# Side-chain substitutions in a minibinder against a bacterial DNA methyltransferase-like protein

The starting design was a 74-residue helical minibinder set against a largely helical surface of a bacterial methylated-DNA-[protein]-cysteine S-methyltransferase DNA binding domain-containing protein.

Target sequence: MRARGSTSSGTNSRWHRVYAAVRRIPRGRVATYGQVAELAGLAGMARQVGYALHALPEGSTVPWHRVVNARGFISMRRSAGGCDVEQRLRLEREGVTFNDAGRLSLEQFCWRPDGDHS

Starting design: NAFFAALGGGLYYLAPEVIRAIKRLSEVIDDEREFNRVLDEADRLRSERQVRRFVRKVERLIRRYKRERAARAQ

The two are predicted to dock like this:
């Protein structure tokens, strides 16, 4: 990446970096909103990740279901239509498990990009 | 959960017009501090009137940033 200033384009910079970061999360792994924000160059701005994922069109191939909060919970009350369970089902199909409280183990399932090279 | 709480818990900041306005702003705004302040305001929306006022404000910001971008291209 170059160190010089470049022409800015909101569509190619901020939220495209969020979606690109989310696409990197492997099947069967998760990342937190804060982790995605850091990878997208938006450290400390996890709310932007939330808005970016909410703005995805229906049928998007971006694996938004792999993004969870820092306590290992999914956003179960995100939609009024009861489709908050879809995220859990997609993760379970990928081998992710939830305890009785609806929490997944970040120790077990959190994606470690640097660790994948080791 | 933390994501729902960070968005203020109400339905108004999740209304389609709010999401569309924020998405459009994200495409033109290059000031991250100002963008985060806009998101802070979205988190506090509680009524339909506040939503309409917010959307109008964001649309004015979008026009401002487009003008500033055009001026820099001169």
């Amino acid at each position: 990446m170059r160190a010089r200033g470049s022409t800015s384009s909101g569509t190619n910079s901020r939220w495209h970096r969020v979606y690109a970061a989310v696409r990197r999360i492997p099947r069967g792994r998760v990342a937190t909103y804060g982790q995605v924000a850091e990878l997208a160059g938006l450290a400390g701005m996890a709310r932007q990740v939330g808005y970016a994922l909410h703005a995805l069109p229906e049928g998007s191939t971006v694996p938004w279901h792999r993004v969870v909060n820092a306590r290992g919970f999914i956003s179960m009350r995100r939609s009024a239509g009861g489709c908050d369970v879809e995220q859990r089902l997609r993760l379970e199909r990928e081998g992710v498990t939830f305890n009785d409280a609806g929490r997944l183990s970040l120790e077990q399932f959190c994606w470690r990009p640097d660790g994948d090279h080791s | 959960n933390a994501f729902f709480a960070a968005l203020g818990g109400g339905l108004y900041y999740l209304a389609p017009e709010v999401i569309r306005a924020i998405k459009r702003l994200s495409e033109v705004i290059d000031d991250e501090r100002e963008f985060n302040r806009v998101l802070d305001e979205a988190d506090r929306l509680r009524s339909e009137r506040q939503v309409r006022r917010f959307v109008r404000k964001v649309e004015r910001l979008i026009r401002r940033y487009k003008r500033e971008r055009a001026a820099r291209a001169q």

In binder helix 2, Ile19, Ile22 and Lys23 covered a patch formed by target Trp15, Tyr51, His54 and Ala55. In helix 3, Phe35 and Leu39 packed around target Gln48, Glu32 formed a salt bridge with target Arg14, and Asp40 and Asp43 paired with target Arg47. All structures and effects on binding described here were computed, not measured.

Each candidate was compared with the baseline, the best design up to that point. Residues belong to the binder unless marked as the target's.

## 1. A2S

A2S was predicted to leave binding about the same. Ala2 had rested against target Asn69, whereas serine made no steady contact in a shifted pose, suggesting that this contact mattered little. The baseline was kept.

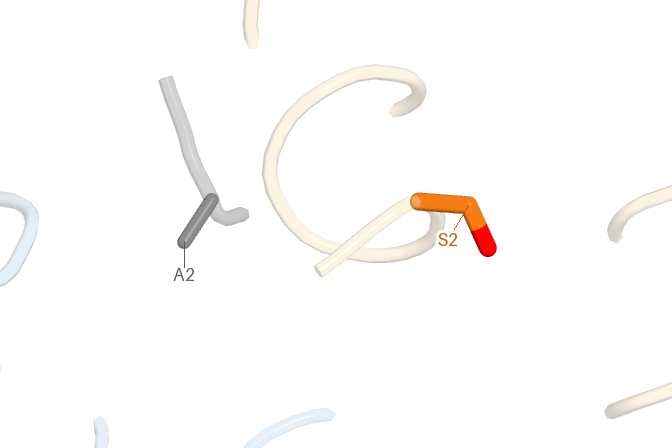
A2S, with the old binder laid onto the new pose; close-ups show old side chains in gray, new ones in orange and target residues in blue, though none is near enough here. Only one of the repeated predictions is pictured each time, with dashes for its possible hydrogen bonds; the text goes by what most predictions agree on, which may be fewer bonds.

## 2. A15S, I19L, E32F

The candidate carrying A15S, I19L and E32F ranked worse. Ala15 had lacked a steady partner, Ile19 had packed against target Tyr51, His54 and Ala55, and Glu32 had bonded to target Arg14 and Gln48. No reliable pose emerged. Phenylalanine cannot replace those polar bonds, but its effect was not isolated.

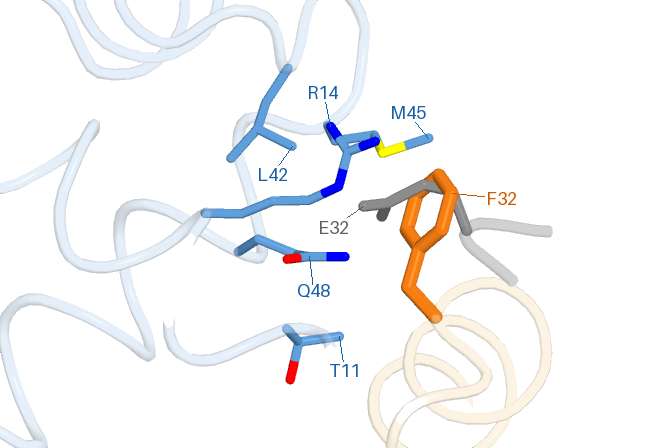
E32F among target Thr11, Arg14, Leu42, Met45 and Gln48.

## 3. K23D, F35N, N36S

Together, K23D, F35N and N36S were predicted to diminish binding greatly, and the binder could not be placed with confidence. Lys23 had lain against target Trp15 and Ala55, and Phe35 against target Arg14, Trp15 and Gln48, while Asn36 had hydrogen-bonded to that glutamine. The shorter, polar replacements probably left the tryptophan poorly covered.

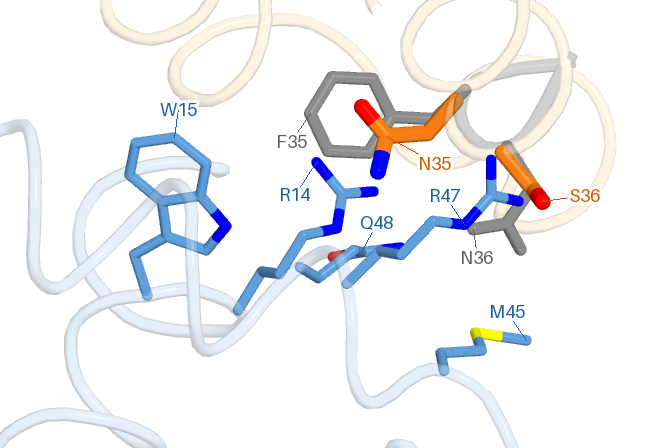
F35N and N36S laid onto the earlier pose, with target Arg14, Trp15, Met45, Arg47 and Gln48.

## 4. N36Y

N36Y alone had a strongly negative predicted effect. Asn36 had hydrogen-bonded to target Gln48, and the tyrosine variant had no dependable pose. The large ring may not have fitted the space occupied by the small amide.

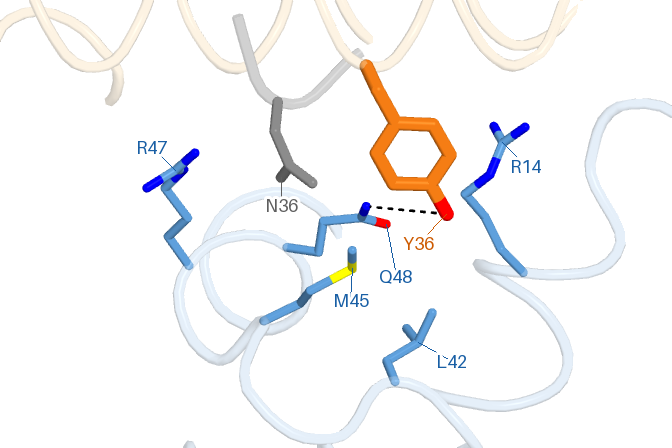
N36Y beside target Arg14, Leu42, Met45, Arg47 and Gln48.

## 5. D43V

D43V was predicted to be harmful. Asp43 had formed a salt bridge with target Arg47 and a hydrogen bond with target Tyr51. A valine side chain can make neither, which may explain why the pose became uncertain.

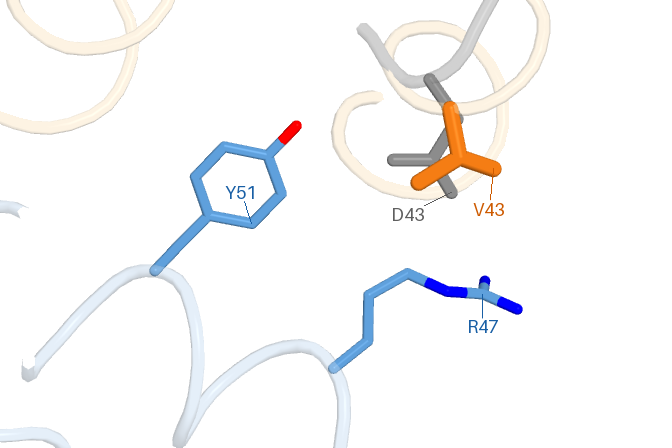
D43V with target Arg47 and Tyr51.

## 6. A2S, I19L, I22L

The combination of A2S, I19L and I22L ranked better and became the baseline. Ser2 again left target Asn69. Leu19 kept target His54 and Ala55 but released Tyr51, while Leu22 retained target Trp15 and Tyr51. As the pose shifted, Lys23 gained packing with target Tyr19, Ser26 with target Arg14, and Glu32 with target Met45. Leucine branches farther from the backbone than isoleucine and may have seated helix 2 better, although neither leucine was tested alone.

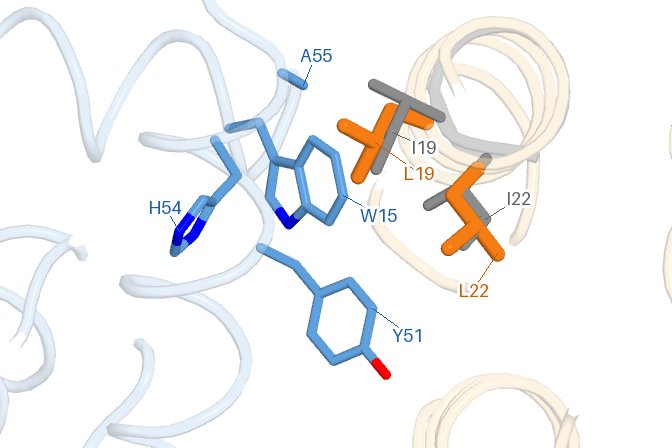
I19L and I22L with target Trp15, Tyr51, His54 and Ala55.

## 7. A42I

With A42I, the design was expected to be a much weaker binder. Ala42 had packed against target Tyr51, and no credible pose was found with isoleucine. The gap beside that ring probably had little room for more than a methyl group.

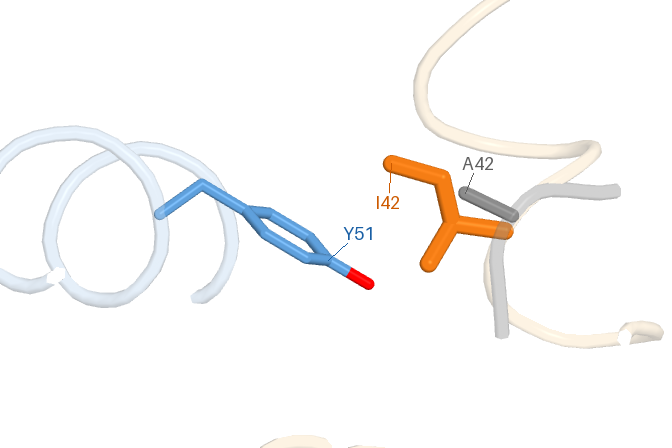
A42I next to target Tyr51.

## 8. K23F, D43E

K23F and D43E were jointly predicted to boost binding and were carried forward. Phe23 kept target Trp15 and Tyr19 and exchanged target Ala55 for His16. Glu43 preserved the bonds to target Arg47 and Tyr51 and added packing against the tyrosine. In the altered pose, Leu11 and Leu14 also reached that ring, while Tyr13 and Leu22 left it. An aromatic side chain among aromatic neighbours and a longer acid were both plausible contributors.

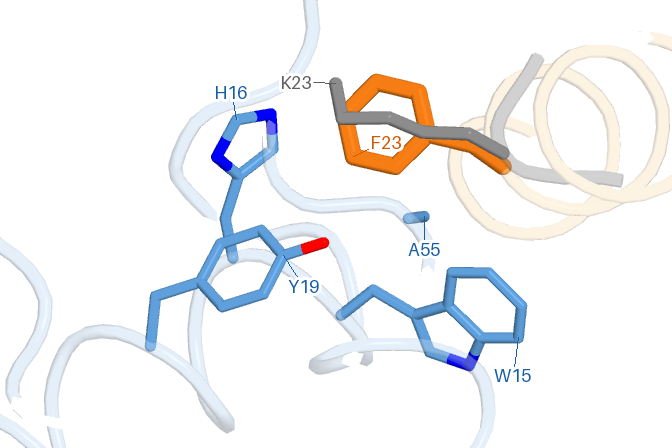
K23F among target Trp15, His16, Tyr19 and Ala55.

## 9. L7I, L14I, E32K

The predicted effect of L7I, L14I and E32K was negative. Ile7 gained target Arg47, and Ile14 stayed on target Tyr51. Lys32 abandoned target Arg14, Met45 and Gln48 for target Leu42 and the backbone of target Gly41, and Leu11 slipped off target Gly50 and Tyr51. Repulsion between the lysine and target Arg14 may have driven the shift.

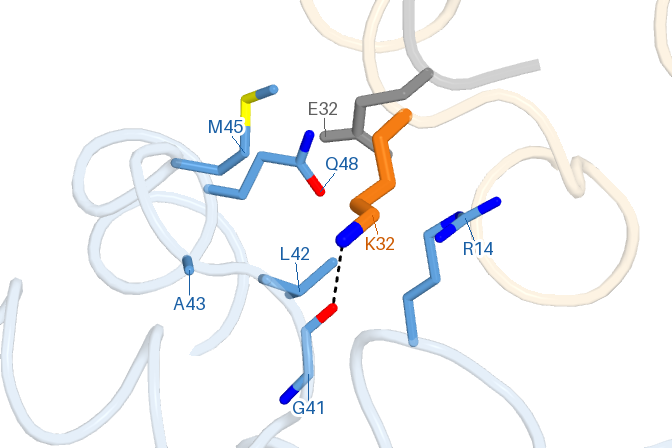
E32K with target Arg14, Gly41, Leu42, Ala43, Met45 and Gln48.

## 10. L11M, L39Q

Pairing L11M with L39Q gave a candidate that ranked far worse. Met11 lost the leucine's packing against target Arg47, Gly50 and Tyr51. Leu39 had covered target Arg47, Gln48 and Tyr51, whereas Gln39 hydrogen-bonded to target Trp15 and Gln48 in a displaced pose. The new polar bonds apparently did not compensate for the lost hydrophobic packing.

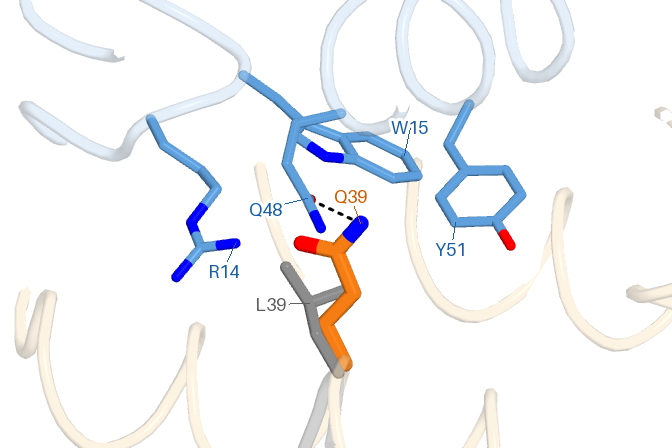
L39Q with target Arg14, Trp15, Gln48 and Tyr51, the old binder laid onto the new pose.

## 11. L7T, G8Y, N36Y

L7T, G8Y and N36Y were predicted to be very harmful together, leaving no trustworthy pose. Leu7 had lacked a steady contact, Gly8 had only grazed target Tyr33, and Asn36 had been linked to target Arg47 by a backbone hydrogen bond. Given its earlier result alone, N36Y was the likeliest cause.

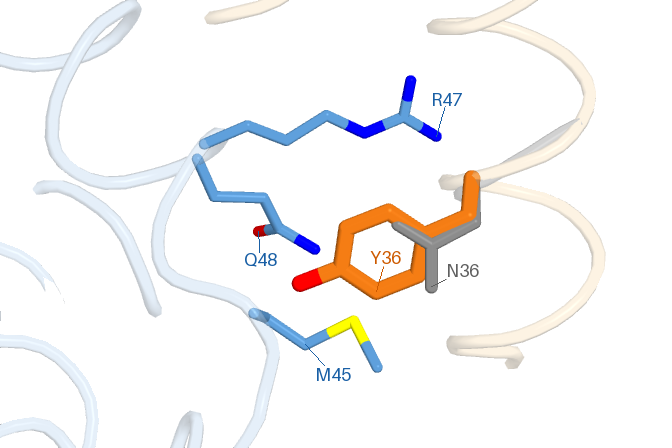
N36Y laid onto the earlier pose, near target Met45, Arg47 and Gln48.

## 12. E32N

E32N was predicted to be helpful and entered the baseline. With a shift in pose, the salt bridge to target Arg14 became a hydrogen bond, packing against target Met45 persisted, and the bond to target Gln48 disappeared. The charge thus seemed dispensable, and a shorter polar side chain may simply have fitted better.

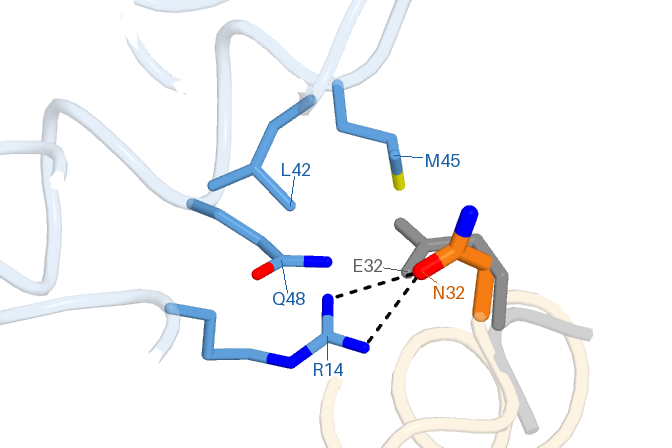
E32N beside target Arg14, Leu42, Met45 and Gln48.

## 13. E27M, D31A, E43Q

The candidate with E27M, D31A and E43Q was expected to bind far more weakly. Met27 replaced a hydrogen bond to target His16 with packing against target Ser13 and His16, and position 31 still only brushed target Arg14. Gln43 hydrogen-bonded to target Arg47 and Tyr51 but lost the salt bridge and ring packing. As with D43V, removing the acid may have been costly, though the other substitutions could have contributed.

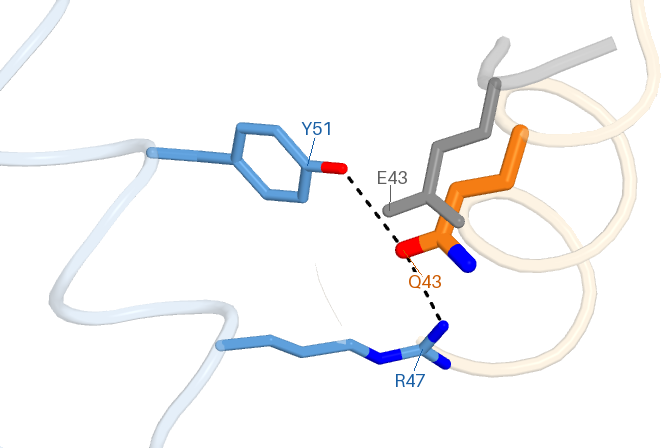
E43Q with target Arg47 and Tyr51.

## 14. L11G, Y13A, A15S

The loop substitutions L11G, Y13A and A15S had a positive predicted effect and were retained. Gly11 gave up target Arg47, Gly50 and Tyr51, but Ala13 reached that tyrosine, where Tyr13 had lacked a steady contact. Position 15 remained unengaged. Leu14 regained target His54, and Leu22 regained target Tyr51 as Leu19 left it. A less bulky, more flexible loop may have allowed this resettling.

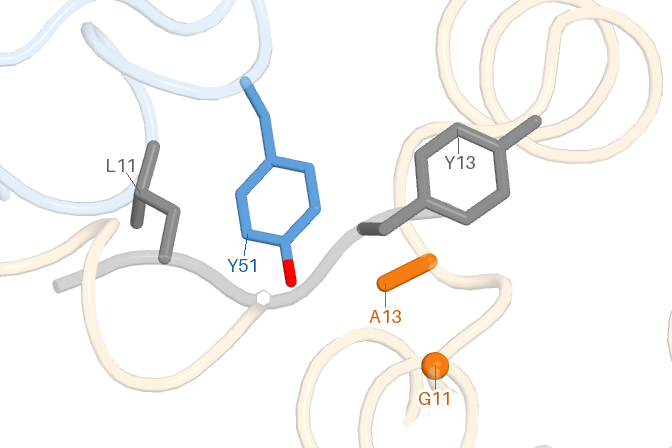
L11G and Y13A near target Tyr51, with the old binder laid onto the new pose.

## 15. E27T, I29Y, F35Y

E27T, I29Y and F35Y together ranked about level with the baseline and were not adopted. Thr27 lost the hydrogen bond to target His16. Tyr29 kept its backbone bond to target Arg14 and added hydrogen bonds to target Arg14 and Gln48. Tyr35 stayed on that glutamine but traded target Arg14 and Trp15 for Met45. Gains and losses may have cancelled.

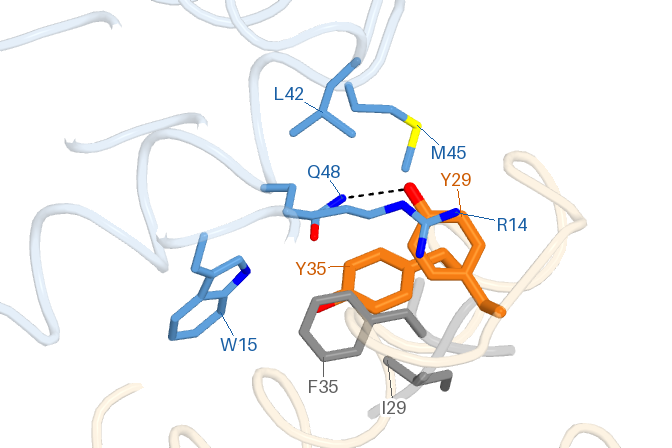
F35Y and I29Y among target Arg14, Trp15, Leu42, Met45 and Gln48.

## 16. F23R, L39V, D40P

F23R, L39V and D40P were predicted to diminish binding sharply, and the pose was unresolved. Phe23 had packed against target Trp15, His16 and Tyr19, Leu39 had covered target Arg47 and Tyr51, and Asp40 had paired with that arginine. Any of these contacts could have suffered, and proline may also have distorted helix 3.

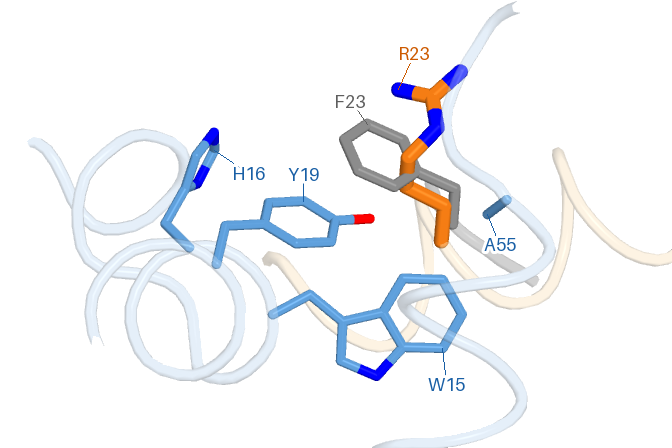
F23R with target Trp15, His16, Tyr19 and Ala55.

## 17. F3S

F3S was predicted to be harmless but brought no gain, so the baseline stood. Phe3 had leaned on target Arg47, whereas serine only skimmed target Ser79 and Ala80. The ring appeared to contribute little.

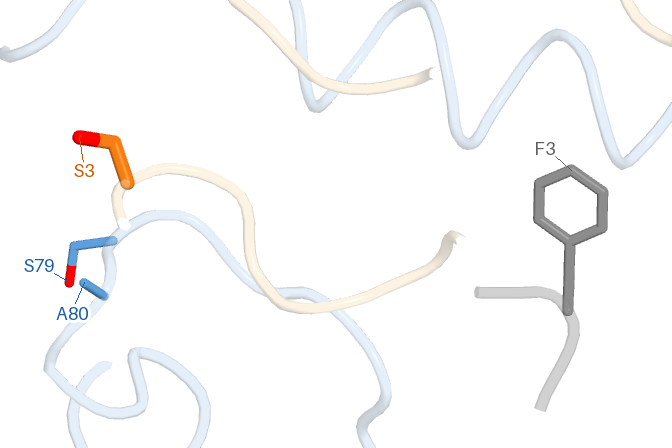
F3S near target Ser79 and Ala80, with the old binder laid onto the new pose.

## The final design and the target's preferences

The best design was candidate 14, which ranked far better than the start and had a confidently predicted interface. It carried A2S, L11G, Y13A, A15S, I19L, I22L, K23F, E32N and D43E.

Final design: NSFFAALGGGGYALSPEVLRALFRLSEVIDDNREFNRVLDEAERLRSERQVRRFVRKVERLIRRYKRERAARAQ

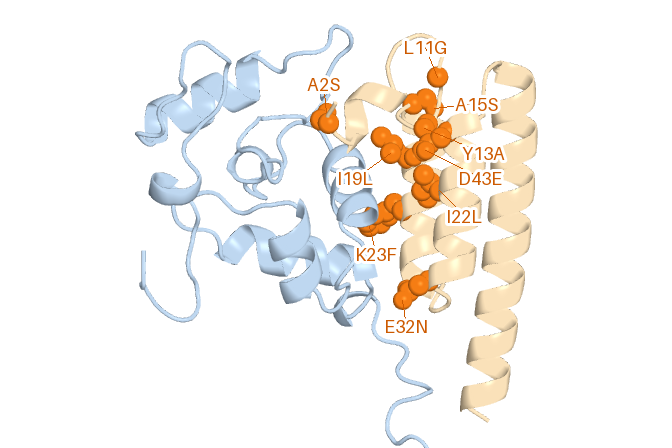
The final complex, with the target pale blue, the binder pale orange and side chains that differ from the start as orange spheres.

The predictions favored hydrophobic cover for the target's aromatic surface. Leu19 lay on target His54 and Ala55, Leu22 spanned target Trp15 and Tyr51, Phe23 and Phe35 met the tryptophan, and Leu39 met the tyrosine. Small loop residues at positions 11 and 13 accompanied this arrangement. Most of these preferences were inferred from combined substitutions.

The target's arginines appeared to want different partners. Acids at positions 40 and 43 paired with target Arg47, with the clearest support for an acid at 43, whereas neutral asparagine at 32 was preferred to glutamate beside target Arg14. Positions 2 and 3 tolerated serine.

The predictions argued most directly against tyrosine at 36, isoleucine at 42 and valine at 43. With less certainty, they also disfavored phenylalanine or lysine at 32, charged residues at 23, polar amides at 35 and 39, and proline within helix 3.